Student: The target is a bacterial RES domain-containing protein.

Target sequence: MKLWRVARAAHATSGPAAFTGIGGMSVDGRWHTRGRPIVYRARTESLAKLEALVHLKPAIAPRLVLVEATIPDRLVATLHGAPPAGWNDVPDSGAARSVGDTWLQSGSSLGLEVPSVHSSTETNVLINPAHPEFAQLVIGDPVPFAFDRRLIDPGLR

Starting minibinder sequence: SDPEEIAEIYAKKMFRVFRRLLRLLREANRNPGNKKEVRRRLRRIRRVLRRIRNEYIKRAGKDADEEVVEDFDALLDYIDILIAKYSDDDDQ

A model of the two together, with the target as the first chain:
Amino acid sequence: MKLWRVARAAHATSGPAAFTGIGGMSVDGRWHTRGRPIVYRARTESLAKLEALVHLKPAIAPRLVLVEATIPDRLVATLHGAPPAGWNDVPDSGAARSVGDTWLQSGSSLGLEVPSVHSSTETNVLINPAHPEFAQLVIGDPVPFAFDRRLIDPGLR
Amino acid sequence: SDPEEIAEIYAKKMFRVFRRLLRLLREANRNPGNKKEVRRRLRRIRRVLRRIRNEYIKRAGKDADEEVVEDFDALLDYIDILIAKYSDDDDQ
Repeated sequence: MKLWRVARAAHATSGPAAFTGIGGMSVDGRWHTRGRPIVYRARTESLAKLEALVHLKPAIAPRLVLVEATIPDRLVATLHGAPPAGWNDVPDSGAARSVGDTWLQSGSSLGLEVPSVHSSTETNVLINPAHPEFAQLVIGDPVPFAFDRRLIDPGLR
Repeated sequence: SDPEEIAEIYAKKMFRVFRRLLRLLREANRNPGNKKEVRRRLRRIRRVLRRIRNEYIKRAGKDADEEVVEDFDALLDYIDILIAKYSDDDDQ
């Protein structure tokens, strides 16, 4: 399956630079507690762009890149049963953090497919960058892109 | 001189050390029988990371980027957890 991420060009000078999981070390995520490396990716390019747009600060117009990767389907696990109640809270309540924490600690799979709050039909994939099968990822070169200005500048509407 | 340029230089150094850490963990997860060697390599990585962090703080002074310092500290905390993991002989 293909995976997608929008990143700042300064943080993704190469494909492998985008997959360290350093962002998960200092900040809690929807699916993890801070303190362990973890990578979040979207299953579609559009979802990856939407995820990036949610966190983009209008006053800062950084250079962005799109990074594609390929992961063997067999290395991506799915959730057992329904996600925890509150997993889709906006803003994030932390109700689903134990899911990723337990999965990282187990080391059971390279990837874990999880639902997205931004799409009812498309999913995200968590990646454990310390997993022994990490070399099975095929990571593409970063490709520059820019959002349509109407998406990032309210004054242009 | 330029605080943003200094922050970028040291973030790149931290990133290189973090990739080295991840490679060590992948090797250790693939080949779990050598805890003492893993612990020694973790301590070496920790020493290098502490030196880079301390140099950054000294050079940046009051202009130190809080996110960069937080990333250094999070990595050091993670390495300490790993050193404890590979120092524990709870297998008995």

Tutor: All the structures and outcomes we discuss are a model's predictions, plausible but not verified by measurement.

Student: The first round is L22->M, in the binder's first helix. How does it fare?

Tutor: It ranks lower, so the starting design remains the running best. Leucine nestles against target T20, P37 and P129, whereas methionine rests on A130. New contacts appear elsewhere, but binder F18 loses target G21 and M25, and binder L25 loses A130. A compact, branched side chain may fit this patch better than a flexible one.

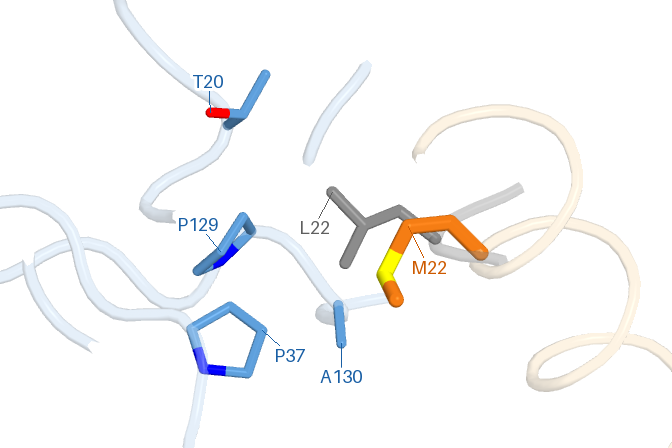
L22->M beside target T20, P37, P129 and A130, with the old side chain gray, the new one orange and target residues blue. The close-ups each come from a single predicted structure, whose polar contacts are dashed; the discussion ignores those that don't recur across predictions.

Student: What about an aromatic ring there, L22->Y?

Tutor: That is a large predicted loss. The model cannot place the binder reliably, so there are no new contacts to interpret. Tyrosine may be awkwardly bulky for the spot leucine occupies.

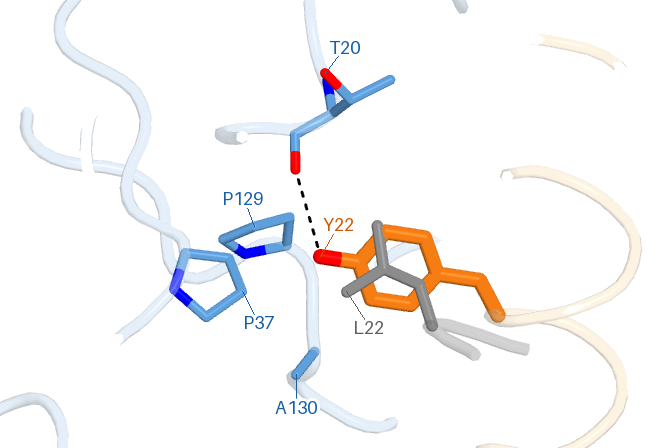
L22->Y with target T20, P37, P129 and A130.

Student: One turn along the helix, what does R26->H do?

Tutor: It is expected to hurt. Arginine hydrogen-bonds to the backbone of target P129 and lies against A130 and F134. Histidine trades all that for a bond to the backbone of target H131, while binder F18 and L22 also shed contacts. Arginine's length probably lets it bond and cover nonpolar surface at once.

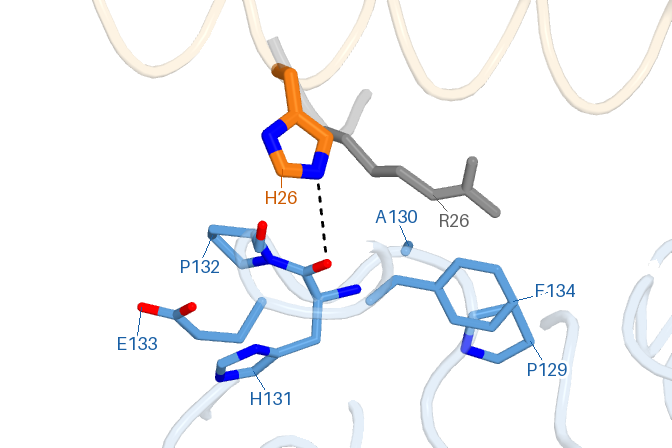
R26->H alongside the target stretch from P129 to F134.

Student: And A11->R, earlier in the first helix?

Tutor: This ranks higher and becomes the running best. Neither alanine nor arginine has a consistent contact with the target here, and binder F18 loses its contact with target M25, so the contacts do not explain the gain.

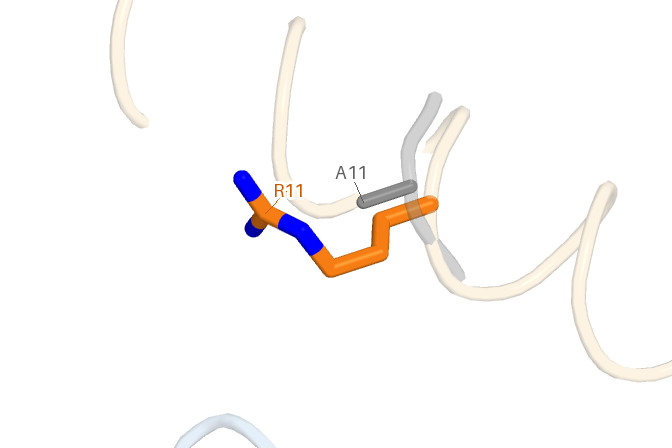
A11->R, with no target residue near enough to be drawn.

Student: With R11 carried forward, how does Y78->W in the third helix do?

Tutor: It is computed to be unfavorable. Tyrosine leans on target M25, R36 and P37; tryptophan keeps M25 and P37 but gives up R36. The larger ring system finds no new partner, suggesting that its shape suits this surface less well.

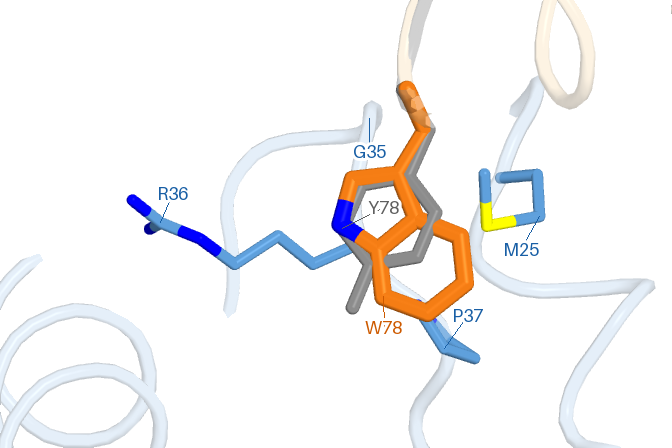
Y78->W near target M25, G35, R36 and P37.

Student: Back in the first helix, what happens with N29->L?

Tutor: The design is less likely to bind, by the model. Both side chains touch target P132, but asparagine also hydrogen-bonds to the backbone of target A130. Leucine is similar in size and has no polar group to make that bond. Added contacts from binder L22 and R26 apparently do not compensate.

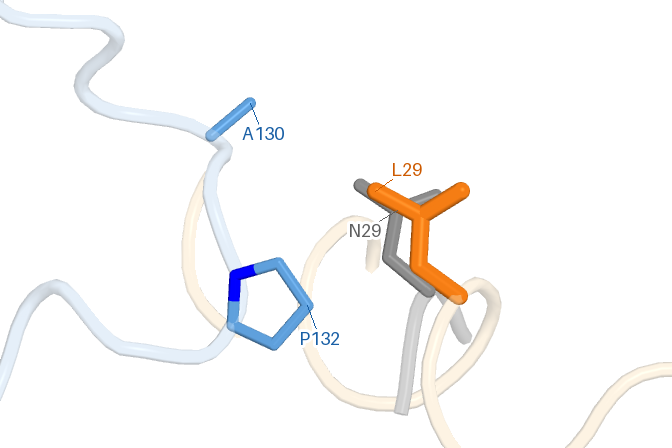
N29->L next to target A130 and P132.

Student: L22->Y comes up again, now in the design containing R11. What is the result?

Tutor: It ranks lower than the running best. This time there is a pose to read: tyrosine keeps leucine's contacts with target T20 and P129, reaches P37 and hydrogen-bonds to the T20 backbone. However, binder F18 loses target P37, and binder D71 loses its hydrogen bond to target S26. Accommodating the ring seems to cost more elsewhere than it earns locally.

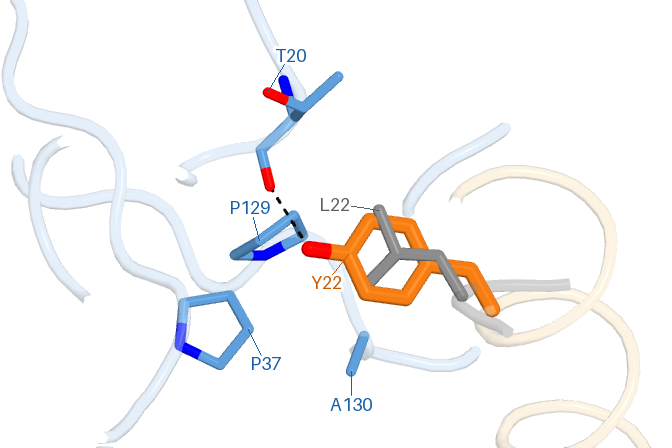
L22->Y among target T20, P37, P129 and A130.

Student: How does tyrosine do at binder position 26, as R26->Y?

Tutor: It ranks far lower, and no dependable arrangement of the complex emerges. A rigid ring may be unable to reproduce arginine's reach to the target P129 backbone, which would also fit the histidine result.

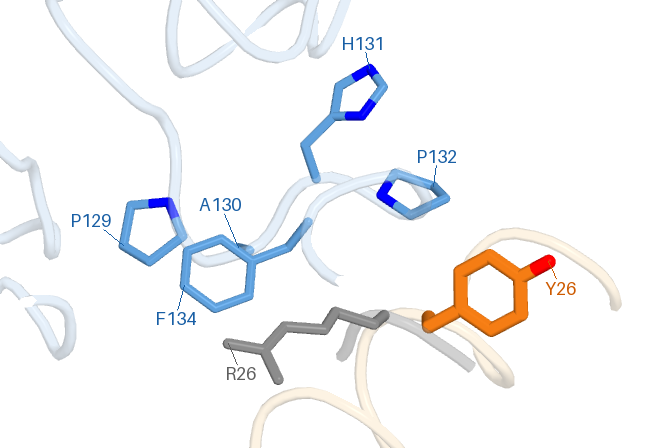
R26->Y with target P129, A130, H131, P132 and F134.

Student: What about the pair R26->I/R30->L, both in the first helix?

Tutor: Together they are computed to be strongly unfavorable, leaving the binder's placement uncertain. The arginines hydrogen-bond to the target backbone, R26 at P129 and R30 at P132, and neither hydrocarbon replacement can do so. That is a plausible cause, though the blame cannot be divided between the substitutions.

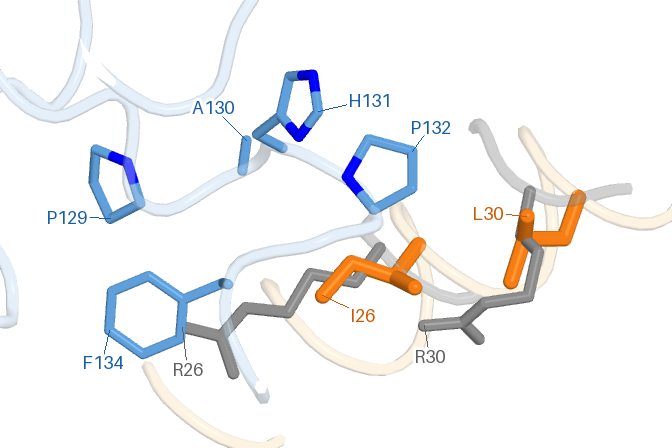
R26->I/R30->L beside target P129, A130, H131, P132 and F134.

Student: Another pair in that helix is R19->L/N29->W. How does it compare?

Tutor: It is a predicted loss. Binder R19 only grazes target S14, P16 and T20, and leucine just brushes T20. Tryptophan at 29 keeps target P132 and reaches S106 and G107, but lacks asparagine's bond to the A130 backbone. This echoes N29->L, although the change at 19 may contribute too.

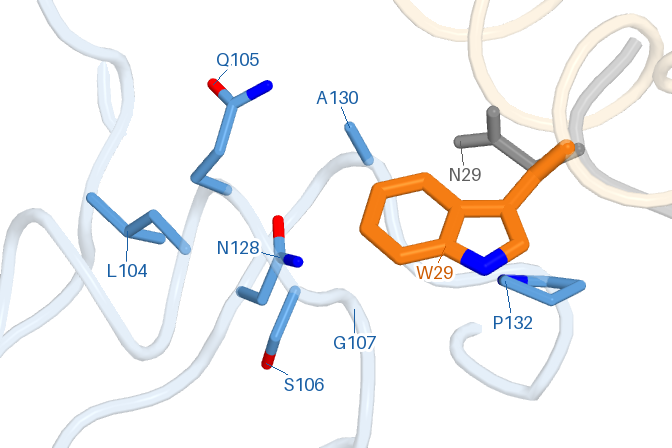
N29->W with nearby target residues including S106, G107, A130 and P132.

Student: In the third helix, what does L75->Y do?

Tutor: The model expects it to hurt. Leucine touches target M25, while tyrosine reaches both I22 and M25. Binder F18 regains M25, but binder A74 loses it. The bulky, polar-tipped ring may sit poorly on this nonpolar patch, though the contacts alone do not settle that.

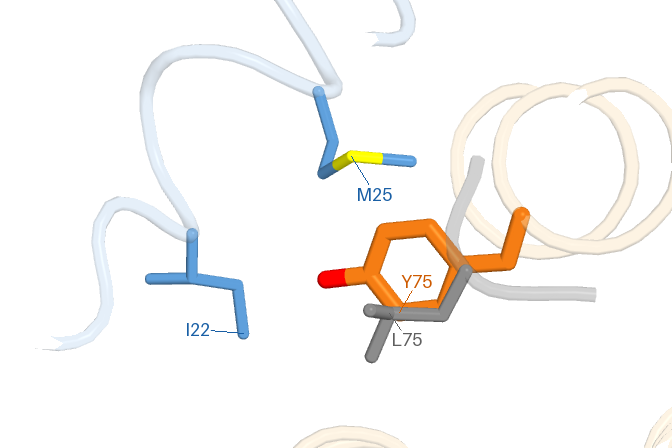
L75->Y against target I22 and M25.

Student: And the charge reversal E70->R, in the same helix?

Tutor: That is a predicted gain, and R70 joins R11 in the running best. Glutamate has no lasting contact with the target, whereas arginine lies against target S26, and binder F18 recovers target M25. The longer side chain may extend the interface here. No salt bridge appears for it, so the role of charge is unclear.

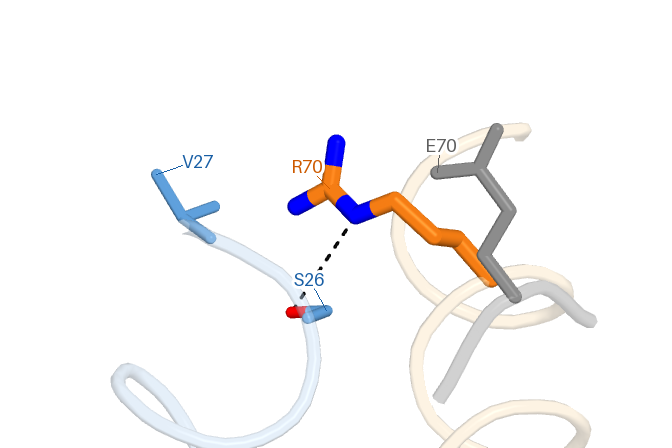
E70->R near target S26 and V27.

Student: What about L49->A, in the second helix?

Tutor: The ranking is essentially unchanged, and the running best keeps leucine. Neither residue engages the target steadily, which may be why trimming the side chain matters little. Binder L22 picks up target A130 without evident benefit.

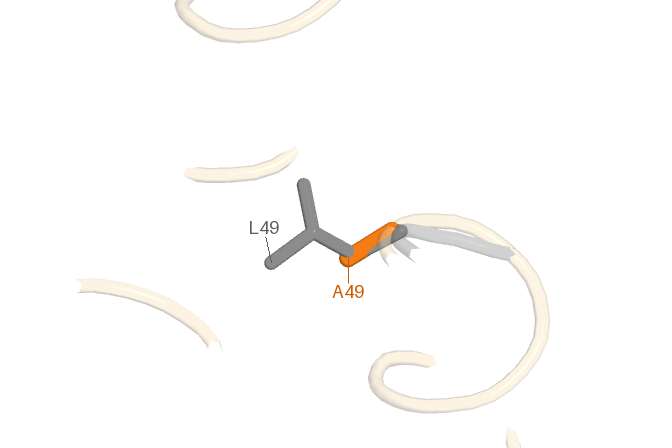
L49->A, with no target residue close enough to show.

Student: How does E67->A, in the third helix, turn out?

Tutor: It makes binding less likely, by the model. Glutamate forms a salt bridge with target R8, and alanine has neither the charge nor the reach to replace it. Binder F18 also loses target M25, and binder D71 loses target I22. The charge pair may help seat the binder in this design.

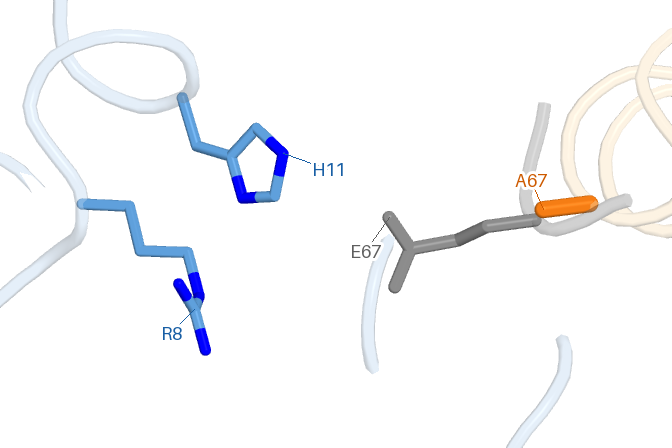
E67->A with target R8 and H11.

Student: Further along that helix, what does I81->L change?

Tutor: It comes out about level and is not carried forward. Isoleucine has no regular target partner, and leucine only skims target R36. Meanwhile binder L22 exchanges target P37 for A130. Swapping similar side chains at the rim seems to matter little.

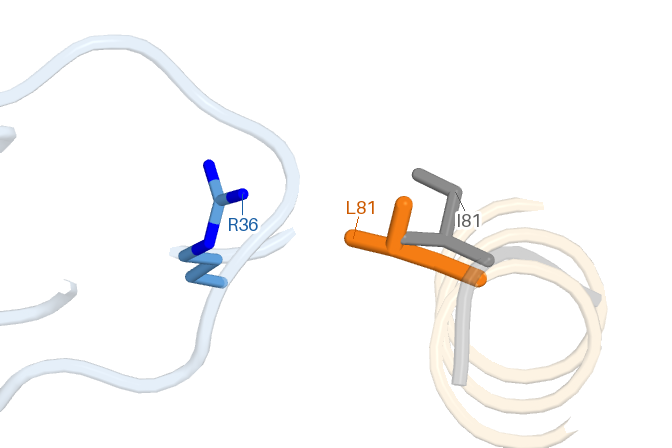
I81->L beside target R36.

Student: And D88->A, in the loop near the binder's C-terminus?

Tutor: It is computed to be neutral, so aspartate stays. Neither side chain holds a contact with the target. Unlike binder E67, this acidic residue has no partner there to lose.

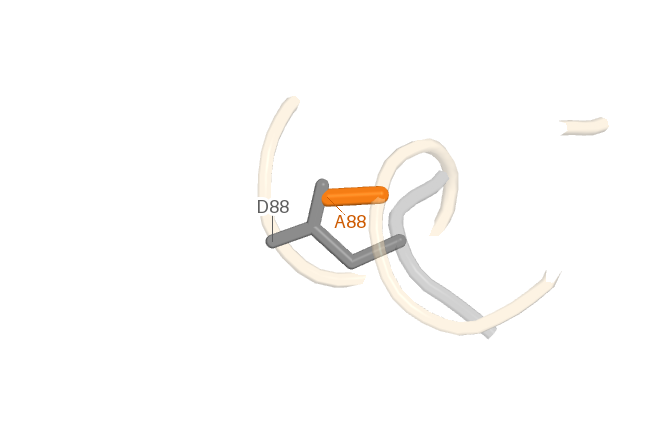
D88->A, with no target residue within drawing distance.

Student: What happens with R11->K/L75->I, in the first and third helices?

Tutor: The pair ranks higher and becomes the running best. Lysine keeps the positive charge but drops arginine's faint contacts with target A10 and H11. At 75, leucine only brushes target M25 by this stage, whereas isoleucine sits against both I22 and M25. Binder R19 also settles onto target T20, while binder D71 loses target I22. A snugger nonpolar fit at 75 is an appealing explanation, but neither substitution is tested alone.

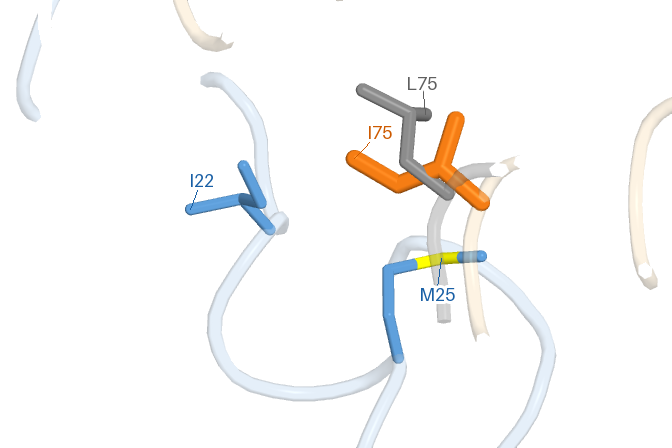
L75->I against target I22 and M25.

Student: Which design is best overall?

Tutor: The one from that round, which differs from the start by A11->K/E70->R/L75->I. It ranks far higher than the starting design, and its interface is predicted with confidence.

Final sequence: SDPEEIAEIYKKKMFRVFRRLLRLLREANRNPGNKKEVRRRLRRIRRVLRRIRNEYIKRAGKDADEEVVRDFDAILDYIDILIAKYSDDDDQ

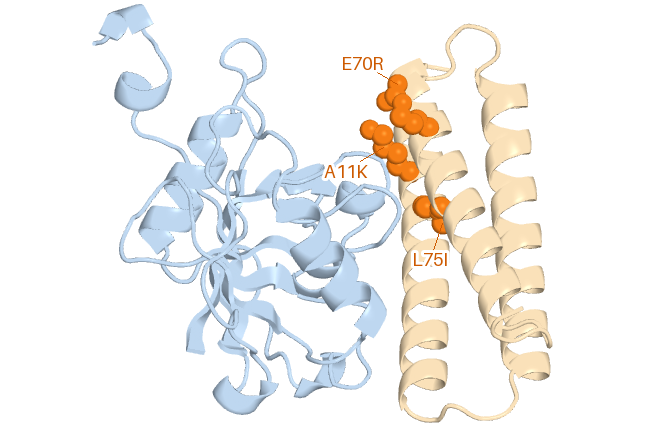
The whole final complex, with the target pale blue, the binder pale orange and the side chains that differ from the start as orange spheres.

Student: So what does this target want from a binder?

Tutor: The predictions favor a closely fitted nonpolar center flanked by hydrogen bonds. Target T20, I22, M25 and P37 are covered by binder F15, F18, L22, A74, I75 and Y78. Size and shape appear to matter: leucine is preferred to methionine or tyrosine at 22, and tyrosine to tryptophan at 78. Position 75 does better with a branched aliphatic side chain than with tyrosine.

Along the target loop from P129 to P132, the predictions favor side chains that can hydrogen-bond to backbone: binder R26, N29 and R30. Every round that puts aromatic or aliphatic residues at these positions ranks lower, sometimes by a wide margin.

Around target S26, the favored arrangement has binder D71 supplying a hydrogen bond and R70 lying alongside. Glutamate at binder 67 is preferred to alanine, although its salt bridge is not among the final design's steady contacts. The higher-ranking designs also carry a basic residue at binder 11, for reasons the contacts leave open, while the substitutions at 49, 81 and 88 make little difference. By the model, the things to avoid are giving up those hydrogen bonds to the target backbone and adding bulk at the center, even when the larger side chain gains contacts of its own.